# Antibody Fv design against a cytoplasmic protein from Kouleothrix sp.

Target (residues unprefixed): MAYTDDQRQRIAAWIEQKVPRLTAEGCPLCTHASAGYGVERVVVPNLDVPLLAVACRNCGYVMLFNEQAVLGVTT

Starting Fv (heavy chain H: and light chain L:, each numbered sequentially): VH: EVQLVESGGGLVQPGGSLRLSCAASGLTGSNPQMSWVRQAPGKGLEWVSVFFSEDRIANADSVKGRFTISRDNSKNTLYLQMNSLRAEDTAVYYCARFNPILNEEVWGQGTTVTVSS VL: DIQMTQSPSSLSASVGDRVTITCRASQSINGLRNWYQQKPGKAPKLLIYATSYLASGVPSRFSGSGSGTDFTLTISSLQPEDFAIYYCQEEDSSTHQRTFGPGTKVDIK

Folding the sequences together gives this model.
Amino acid sequence: MAYTDDQRQRIAAWIEQKVPRLTAEGCPLCTHASAGYGVERVVVPNLDVPLLAVACRNCGYVMLFNEQAVLGVTT
Amino acid sequence: EVQLVESGGGLVQPGGSLRLSCAASGLTGSNPQMSWVRQAPGKGLEWVSVFFSEDRIANADSVKGRFTISRDNSKNTLYLQMNSLRAEDTAVYYCARFNPILNEEVWGQGTTVTVSS
Amino acid sequence: DIQMTQSPSSLSASVGDRVTITCRASQSINGLRNWYQQKPGKAPKLLIYATSYLASGVPSRFSGSGSGTDFTLTISSLQPEDFAIYYCQEEDSSTHQRTFGPGTKVDIK
Repeated sequence: MAYTDDQRQRIAAWIEQKVPRLTAEGCPLCTHASAGYGVERVVVPNLDVPLLAVACRNCGYVMLFNEQAVLGVTT
Repeated sequence: EVQLVESGGGLVQPGGSLRLSCAASGLTGSNPQMSWVRQAPGKGLEWVSVFFSEDRIANADSVKGRFTISRDNSKNTLYLQMNSLRAEDTAVYYCARFNPILNEEVWGQGTTVTVSS
Repeated sequence: DIQMTQSPSSLSASVGDRVTITCRASQSINGLRNWYQQKPGKAPKLLIYATSYLASGVPSRFSGSGSGTDFTLTISSLQPEDFAIYYCQEEDSSTHQRTFGPGTKVDIK
């Protein structure tokens, strides 16, 4: 299930503050600054912590974050 | 609700200088990549310059050594310093900003630069 | 240095038609591929980024595809508001140089 518009805004703000290179300098692997990212929630079997995936839409590199660190909300 | 407003265009003689400004509003956090794109009268789009960070910029070959992009984060304003202007620099200059998390690109309305004797 | 061509340079089509515009880069590079729409007197608008992804708010009748040196923009059912000039664009990942194609004018028949 995709994040809501409000959640996407909060994710964008968090990344701009904490990991500004992703928004200012682009993907750390392919270096395309205007590639854009997919942003999805990931649930891994046997891992009780939901993850937030940020995937480069140019090269497919996927970065995983602890969702609670980004959004501050527990499931 | 991000908005970009360009200013600083005008009439200048060949060899002259102008500084364009792009004021951003509605931003949160740090300012991601911003760029200048120009369009000569009746012509297509031409990329001019992009600012990612103070350590990472790129300029089109046609403007290298003459144009300098910079940003003042305290004012949320992007600048394009244009020196040694030529007739072929005559164009509408647009400022653009891409948000790669939201996958949104915002453009200003443009400011016109005319280089003529 | 990347040179871009677009075909056709102009076309006339009726509302409801399927329209395809092709962009060709002079060489295959590890590049990011975008499409822009521009209406008279207006700033350009991003339609497609990274070859095939719709920008926020872009109608689903727009789609992009391609690989290597060739990529396309498709409008599945042309609407009256779609007459404009369409530009492809490519970014070189190593130099961050960006190149626009010469544009394709789409007119309503």

The structures and binding effects described here, however plausible, were computed and not measured.

## Step 1: H:Asn31→Glu/L:Ala50→Leu

H:Asn31 in CDR-H1 grazed Ala24, and L:Ala50 in CDR-L2 lay at the edge of Ala35 and Arg57. Swapping in glutamate and leucine was predicted to leave a weaker binder, so the starting design remained the parent. The glutamate added nothing. The leucine reached Arg57, but L:Leu32 lost His32 and Ala35, suggesting that the extra bulk disturbed neighbouring packing.

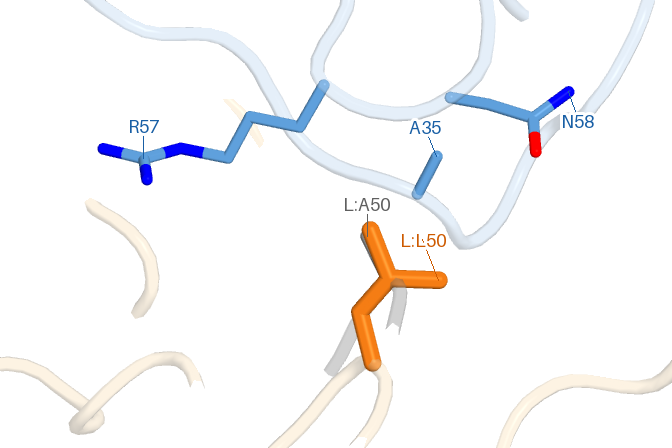
L:Ala50→Leu near Ala35, Arg57 and Asn58, with the old side chain gray, the new one orange and target residues blue. The close-ups each come from a single predicted structure, whose polar contacts are dashed; the discussion ignores those that don't recur across predictions.

## Step 2: H:Phe52→Glu/H:Ile101→Thr

H:Phe52 in CDR-H2 rested on Ala33, while H:Ile101 in CDR-H3 nestled against Ala12, Ile15 and Tyr37. Following these swaps, the Fv was predicted to bind about as strongly as before, and the parent stayed. Glutamate kept Ala33, but threonine reached only Ala12. New polar contacts elsewhere, including a salt bridge from H:Arg56 to Glu25, may have offset the lost hydrophobic packing.

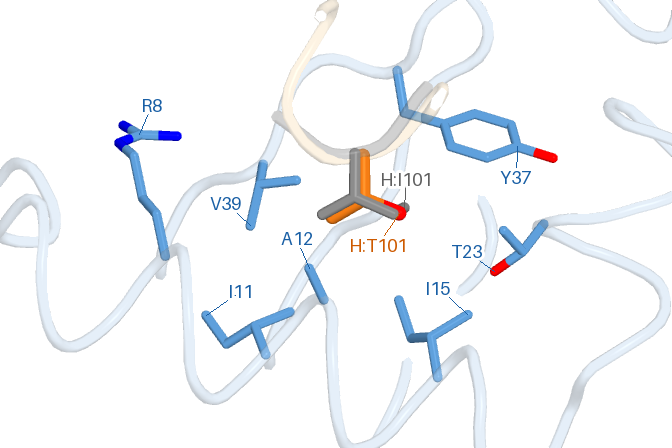
H:Ile101→Thr beside Ala12, Ile15 and Tyr37.

## Step 3: H:Arg97→Pro/H:Pro100→Ala/L:Leu32→Phe/L:Tyr53→Asp

In CDR-H3, H:Arg97 formed a salt bridge with Glu16, and H:Pro100 lay against Thr23 and Tyr37, hydrogen-bonding backbone to backbone with the latter. L:Leu32 in CDR-L1 touched His32, Ser34, Ala35 and Asn58, and L:Tyr53 in CDR-L2 leaned on Arg57.

This variant was expected to bind less avidly than the parent and was dropped. The Glu16 bridge vanished, alanine lost Thr23, and phenylalanine kept only Ala35. A new salt bridge from L:Asp53 to Arg57 apparently could not compensate.

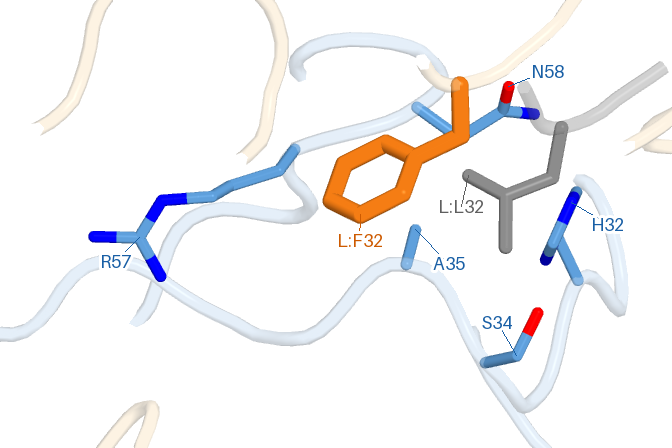
L:Leu32→Phe near His32, Ser34, Ala35 and Asn58.

## Step 4: H:Ser30→Lys/H:Phe98→Trp

H:Ser30 in CDR-H1 hydrogen-bonded to the Glu16 backbone, and H:Phe98 in CDR-H3 covered Ser34 and Gly36. The variant showed improved predicted binding and became the parent.

Tryptophan stayed against Ser34 and hydrogen-bonded to its backbone, which an indole NH can do and a phenyl ring cannot. Lysine only brushed Glu16, but the H:Gly29 backbone now bonded to that residue. The tryptophan seemed the likelier contributor, though it was not tested alone.

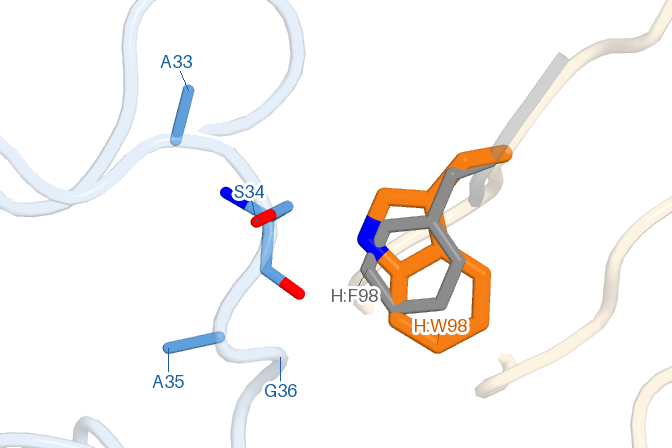
H:Phe98→Trp beside Ser34, Ala35 and Gly36.

## Step 5: H:Arg56→Asn/L:Leu32→Ile/L:Glu91→Asp/L:Ser93→Gly

H:Arg56 in CDR-H2 bonded to the backbones of Glu25 and Thr31, and L:Leu32 touched His32 and Ala35. In CDR-L3, L:Glu91 hydrogen-bonded to Ser34 and L:Ser93 to His32. With these swaps, the Fv was predicted to bind more tightly, and all four were carried forward.

Asparagine bonded to the Ala24 backbone, and isoleucine added Asn58. L:Asp91 kept Ser34 and settled against His32, to which both it and L:Gly93 made hydrogen bonds through their backbones. Shorter side chains may have let CDR-L3 fit this target loop more closely. The gain came despite loss of the H:Arg97 salt bridge.

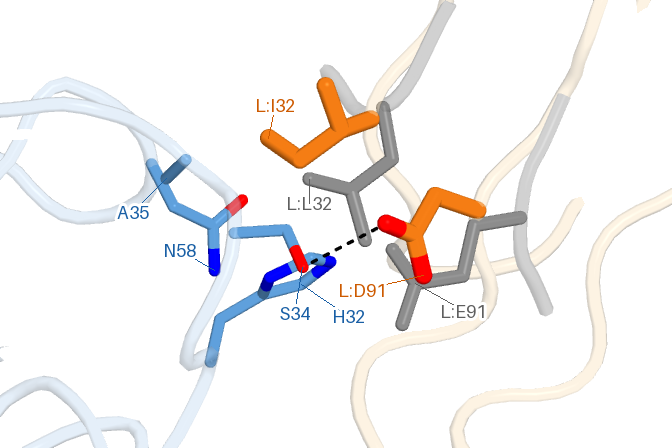
L:Leu32→Ile and L:Glu91→Asp around His32, Ser34, Ala35 and Asn58.

## Step 6: H:Asn56→Lys/L:Gly93→Leu

H:Asn56 held the Ala24 backbone, and the L:Gly93 backbone held His32. Swapping in lysine and leucine gave a weaker predicted binder, which was set aside. Lysine shifted to Glu25, while leucine touched Thr31 and His32 but gave up the backbone bond. H:Gln33 also lost its bond to Thr23. The added packing was perhaps worth less than these hydrogen bonds.

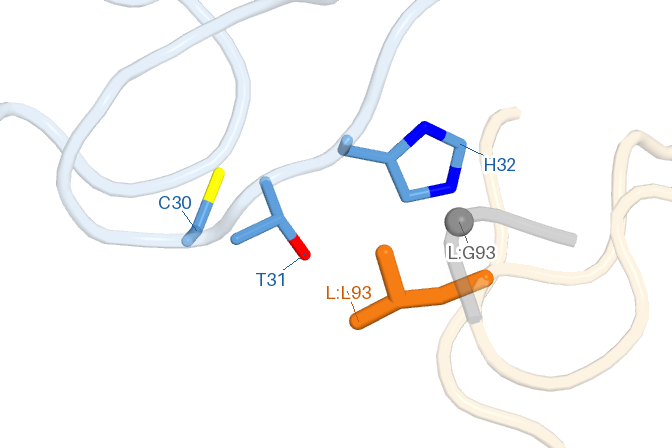
L:Gly93→Leu next to Cys30, Thr31 and His32.

## Step 7: H:Asn56→Arg/H:Asn103→Arg/L:Asp91→Gly/L:Gly93→Asn

H:Asn56 bonded to the Ala24 backbone and H:Asn103, in CDR-H3, to that of Tyr37. L:Asp91 and L:Gly93 gripped His32, the aspartate also reaching Ser34. Following the swaps, the Fv bound more weakly in the prediction, and the parent stood.

H:Arg56 regained its original contacts, but H:Arg103 sat close to the like-charged Arg8. L:Gly91 lost touch with the target, and L:Asn93 merely rested on His32. Charge repulsion and a loosened CDR-L3 were both plausible causes.

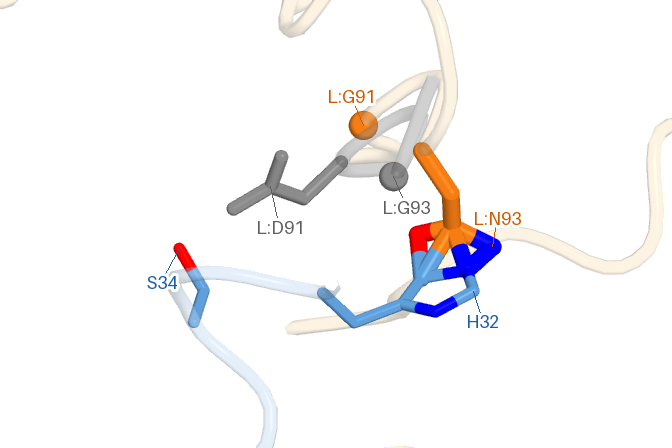
L:Gly93→Asn and L:Asp91→Gly near His32 and Ser34.

## Step 8: H:Gly29→Ser/H:Phe52→Tyr

H:Gly29 in CDR-H1 bonded to Glu16 through its backbone, and H:Phe52 lay over Ala24 and Ala33. The variant was expected to bind about as avidly as the parent, which was retained. Serine also hydrogen-bonded to Glu16, and tyrosine covered the same alanines, so the swaps seemed to trade like for like.

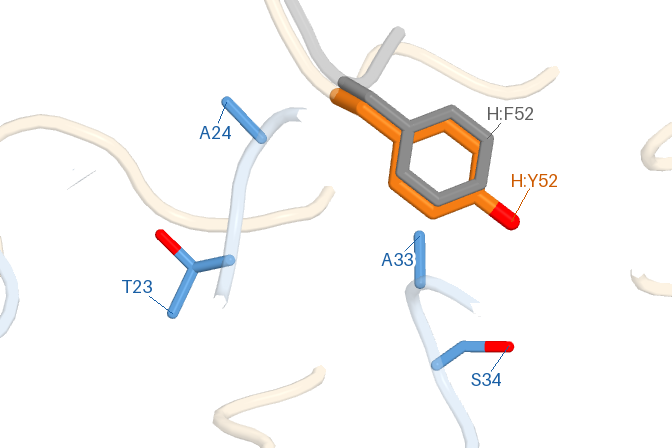
H:Phe52→Tyr near Ala24 and Ala33.

## Step 9: H:Thr28→Ser/H:Ser53→Asn/H:Asn56→Thr/L:Asp92→Leu

H:Thr28 in CDR-H1 skimmed Gln9 and Glu16, H:Ser53 in CDR-H2 skimmed Ala24, and L:Asp92 in CDR-L3 skimmed His32. H:Asn56 bonded to the Ala24 backbone. The variant showed reduced predicted binding and was not kept.

H:Ser28 stayed peripheral and H:Asn53 bonded to Glu25, but neither H:Thr56 nor L:Leu92 held a contact. L:Asp91 also let go of His32. These losses probably outweighed the gains, which included a restored H:Arg97 bridge to Glu16.

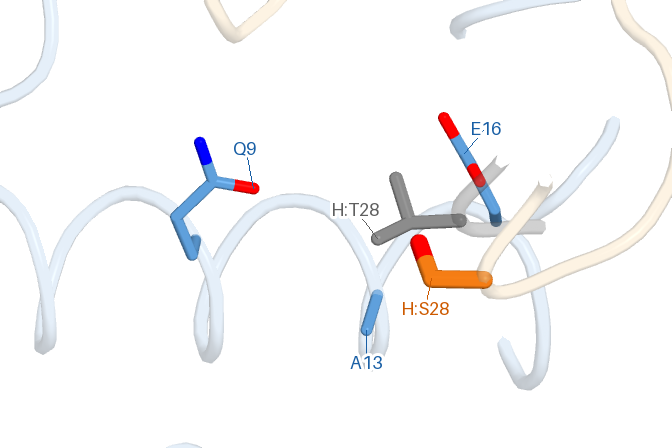
H:Thr28→Ser near Gln9, Ala13 and Glu16.

## Step 10: H:Phe52→Tyr/H:Asp55→Ser

H:Phe52 covered Ala24 and Ala33, while H:Asp55 in CDR-H2 had no lasting contact. With both swaps, the Fv was predicted to bind much as before, so the parent stayed. Tyrosine again matched phenylalanine's contacts. Serine gained a hydrogen bond to Glu25, possibly too exposed to water to add much.

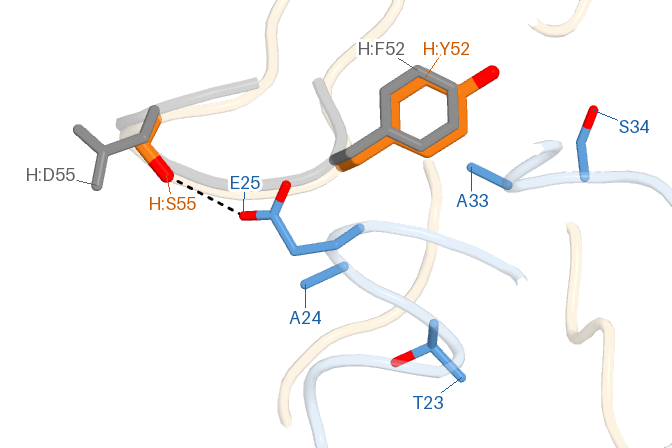
H:Phe52→Tyr and H:Asp55→Ser near Ala24, Glu25 and Ala33.

## Step 11: H:Asn31→Gln/H:Pro100→Ser

H:Asn31 lightly touched Pro20 and Thr23, and H:Pro100 sat against Thr23 and Tyr37. Swapping in glutamine and serine was predicted to weaken binding, and neither was kept. Glutamine made no stable contact. Serine, like alanine earlier, preserved the Tyr37 backbone bond but lost Thr23, and L:Asp91 released His32. Proline's ring may both fill this spot and stiffen the loop.

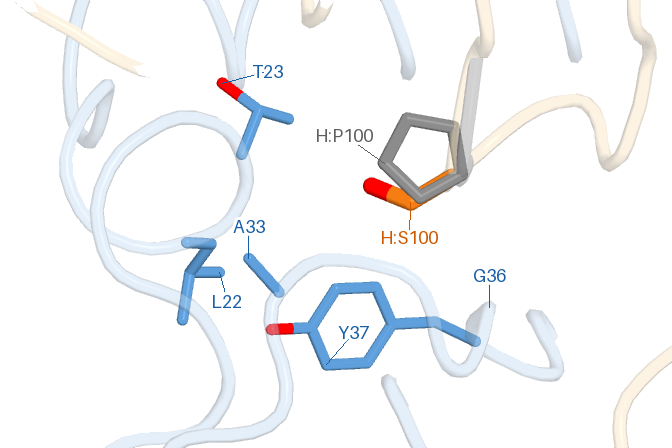
H:Pro100→Ser near Thr23 and Tyr37.

## Step 12: H:Ser53→Asp/H:Pro100→Arg/H:Leu102→Val/L:Arg98→Gly

H:Ser53 grazed Ala24, H:Pro100 met Thr23 and Tyr37, and H:Leu102 in CDR-H3 lay along helical Arg8, Gln9 and Ala12. L:Arg98 in CDR-L3 hydrogen-bonded to Ser34. Following the swaps, predicted binding was far weaker, and the variant was discarded. The complex could not be modelled reliably, so no contacts explained the drop. A long, charged arginine in proline's place was one suspect.

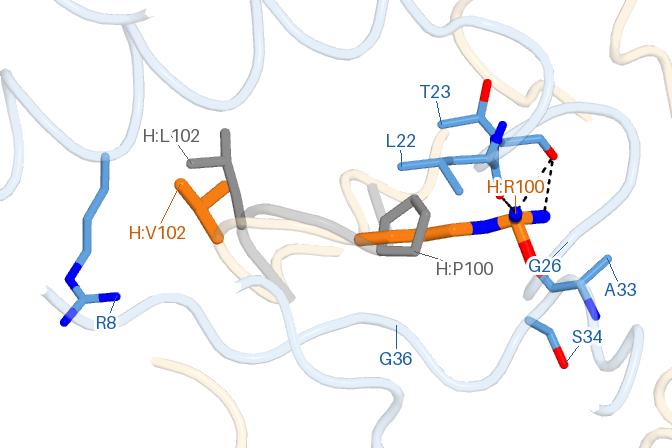
H:Pro100→Arg and H:Leu102→Val, with Arg8, Leu22 and Thr23 among the target residues drawn.

## Step 13: H:Arg97→Ile/H:Pro100→Tyr/L:Ile32→Leu/L:Tyr53→Trp

H:Arg97 had no persistent contact, and H:Pro100 met Thr23 and Tyr37. L:Ile32 touched His32, Ala35 and Asn58, and L:Tyr53 leaned on Arg57. The variant was expected to bind far less avidly than the parent and was dropped.

H:Ile97 remained out of contact, but tyrosine added Ile15, Leu22 and a hydrogen bond to Thr23, leucine added Ser34, and tryptophan bonded to the Arg57 backbone. Meanwhile H:Asn99 lost Glu16 and L:Asp91 lost His32. The larger rings may have displaced these anchors, though the contacts hardly explained so large a fall.

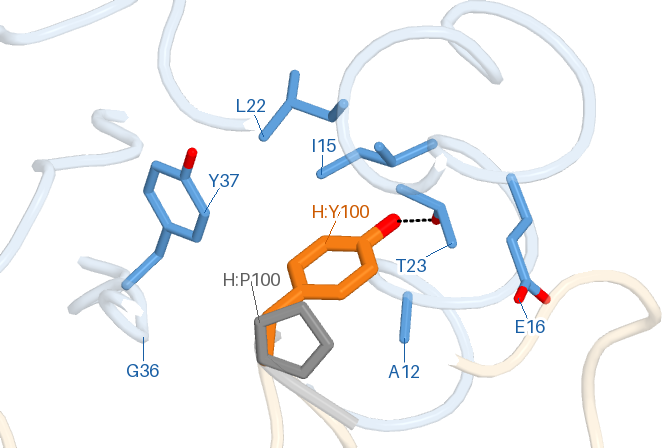
H:Pro100→Tyr among Ile15, Leu22, Thr23 and Tyr37.

## Step 14: H:Leu102→Ile/H:Asn103→Asp/L:Tyr53→Ser/L:Asp91→Asn

H:Leu102 lay along Arg8, Gln9 and Ala12, and H:Asn103 bonded to the Tyr37 backbone. L:Tyr53 leaned on Arg57, and L:Asp91 held His32 and Ser34. The variant showed sharply reduced predicted binding, and the parent stood.

Isoleucine lost Ala12, and aspartate traded Tyr37 for a salt bridge with Arg57, to which serine also bonded. L:Asn91 kept its hydrogen bonds but lost its packing against His32, and H:Trp98 lost its bond to the Ser34 backbone. Polar contacts with Arg57 seemed a poor substitute for bonds to the target's backbone.

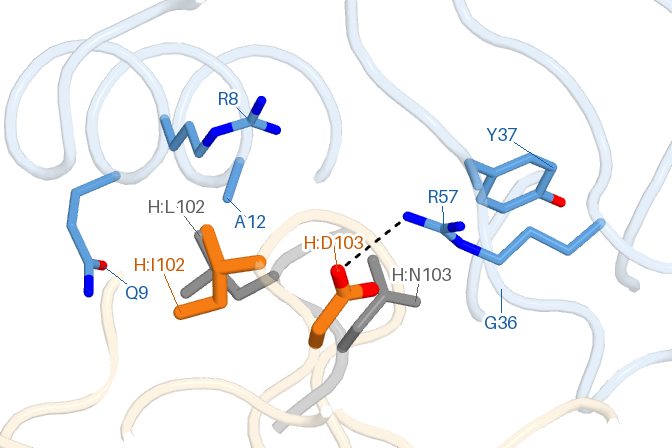
H:Leu102→Ile and H:Asn103→Asp near Arg8, Ala12, Tyr37 and Arg57.

## Step 15: H:Leu102→Arg/L:Asp91→Pro

H:Leu102 rested on the helix at Arg8, Gln9 and Ala12, and L:Asp91 held His32 and Ser34. With these swaps, the Fv was predicted to bind about as before, and the parent was kept. Arginine retained Ala12, bonded to Gln9 and formed a salt bridge with Glu16. Proline kept the backbone bond to His32 and touched Ser34. Both appeared to preserve their predecessors' main roles, although H:Asn56 lost Ala24.

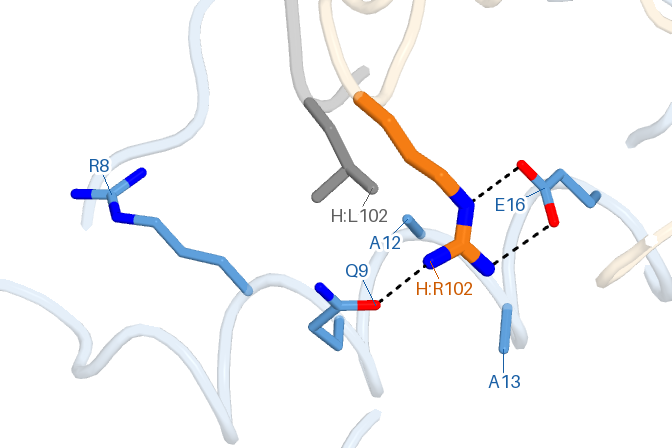
H:Leu102→Arg beside Gln9, Ala12 and Glu16.

## Step 16: H:Gly29→Lys/L:Tyr49→Trp

The H:Gly29 backbone bonded to Glu16, and framework residue L:Tyr49 lay against Arg57. Swapping in lysine and tryptophan left a weaker predicted binder, which was dropped. Lysine found no partner, even with Glu16 nearby. Tryptophan moved to Gly36 and may have crowded CDR-H3, since H:Trp98 lost its Ser34 packing and H:Asn103 its Tyr37 bond.

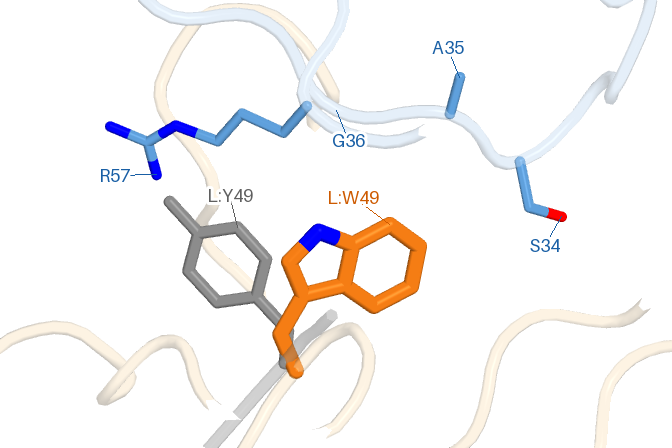
L:Tyr49→Trp near Gly36 and Arg57.

## Step 17: H:Gln33→Ala/L:Arg98→Trp

H:Gln33 in CDR-H1 bridged the backbones of Thr23 and Ala33, and L:Arg98 bonded to Ser34. Following the swaps, the Fv was predicted to bind more weakly, and the parent stayed. Alanine lost contact and tryptophan only grazed Ser34, so the missing hydrogen bonds were the likely cost.

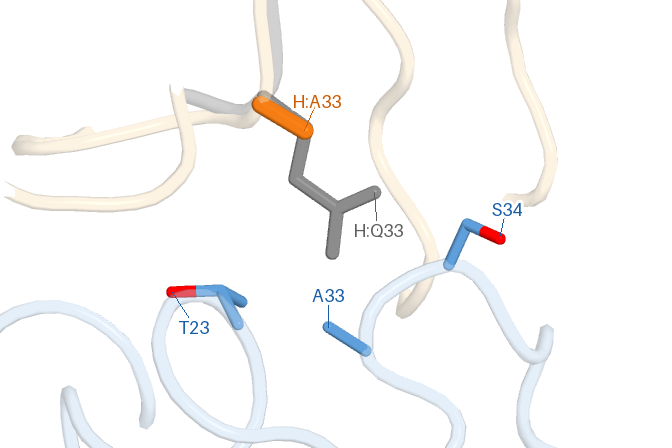
H:Gln33→Ala near Thr23, Ala33 and Ser34.

## Step 18: H:Trp98→Phe/L:Tyr53→Gln

H:Trp98 lay against Ser34 and bonded to its backbone, while L:Tyr53 leaned on Arg57. The variant was expected to bind far less avidly than the parent and was not adopted.

Phenylalanine touched Ser34 and Gly36 without the hydrogen bond, and H:Gln33 lost Thr23. Glutamine bonded to Arg57 but offered no ring for its guanidinium group to lie against. The result fitted a role for the indole NH, but either swap could have contributed.

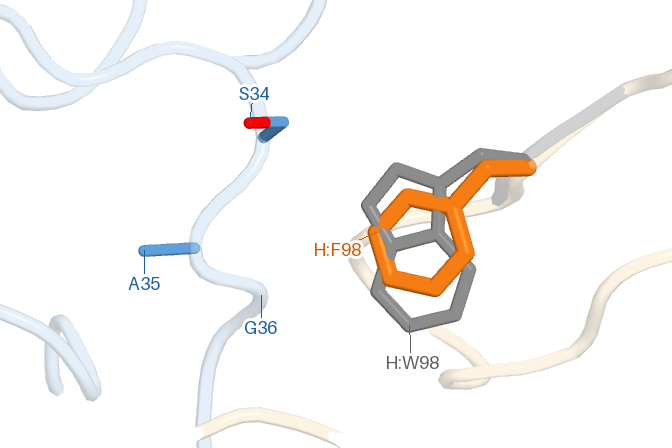
H:Trp98→Phe beside Ser34, Ala35 and Gly36.

## The best design and what the target wants

The best design came from step 5, carrying H:Ser30→Lys/H:Arg56→Asn/H:Phe98→Trp/L:Leu32→Ile/L:Glu91→Asp/L:Ser93→Gly. It was predicted to bind more strongly than the start, with a confidently modelled interface.

Final Fv: VH: EVQLVESGGGLVQPGGSLRLSCAASGLTGKNPQMSWVRQAPGKGLEWVSVFFSEDNIANADSVKGRFTISRDNSKNTLYLQMNSLRAEDTAVYYCARWNPILNEEVWGQGTTVTVSS VL: DIQMTQSPSSLSASVGDRVTITCRASQSINGIRNWYQQKPGKAPKLLIYATSYLASGVPSRFSGSGSGTDFTLTISSLQPEDFAIYYCQEDDGSTHQRTFGPGTKVDIK

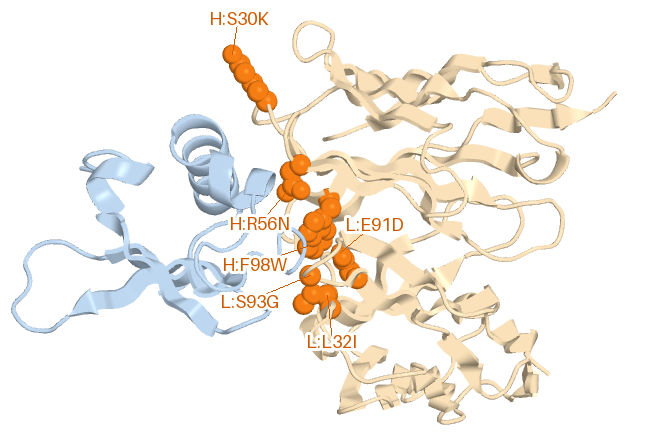
The final complex, with the target pale blue, the binder pale orange and side chains that differ from the start as orange spheres.

Because swaps always came in groups, the preferences at single positions remained inferences. The predictions favored a close, hydrogen-bonded fit around the target's His32–Gly36 loop: an indole at H:98, glutamine at H:33, arginine at L:98, aliphatic isoleucine at L:32, aspartate (or perhaps proline) at L:91 and glycine at L:93. Nearby, they favored asparagine at H:56 for the Ala24 backbone.

Along Tyr37 and the helix, they favored proline at H:100 and neutral asparagine at H:103, with H:Asn99 and the H:Gly29 backbone holding Glu16. Hydrophobic H:Ile101 and H:Leu102 suited the surface around Ala12, although threonine and arginine, respectively, were tolerated there, as was tyrosine or glutamate at H:52. Against Arg57, tyrosines at L:49 and L:53 fared best.

The predictions disfavored variants that replaced H:Pro100 or L:Tyr53, added bulk at L:49, L:50 or L:93, or charged H:103. New salt bridges and extra packing generally did not pay when hydrogen bonds involving either partner's backbone were lost.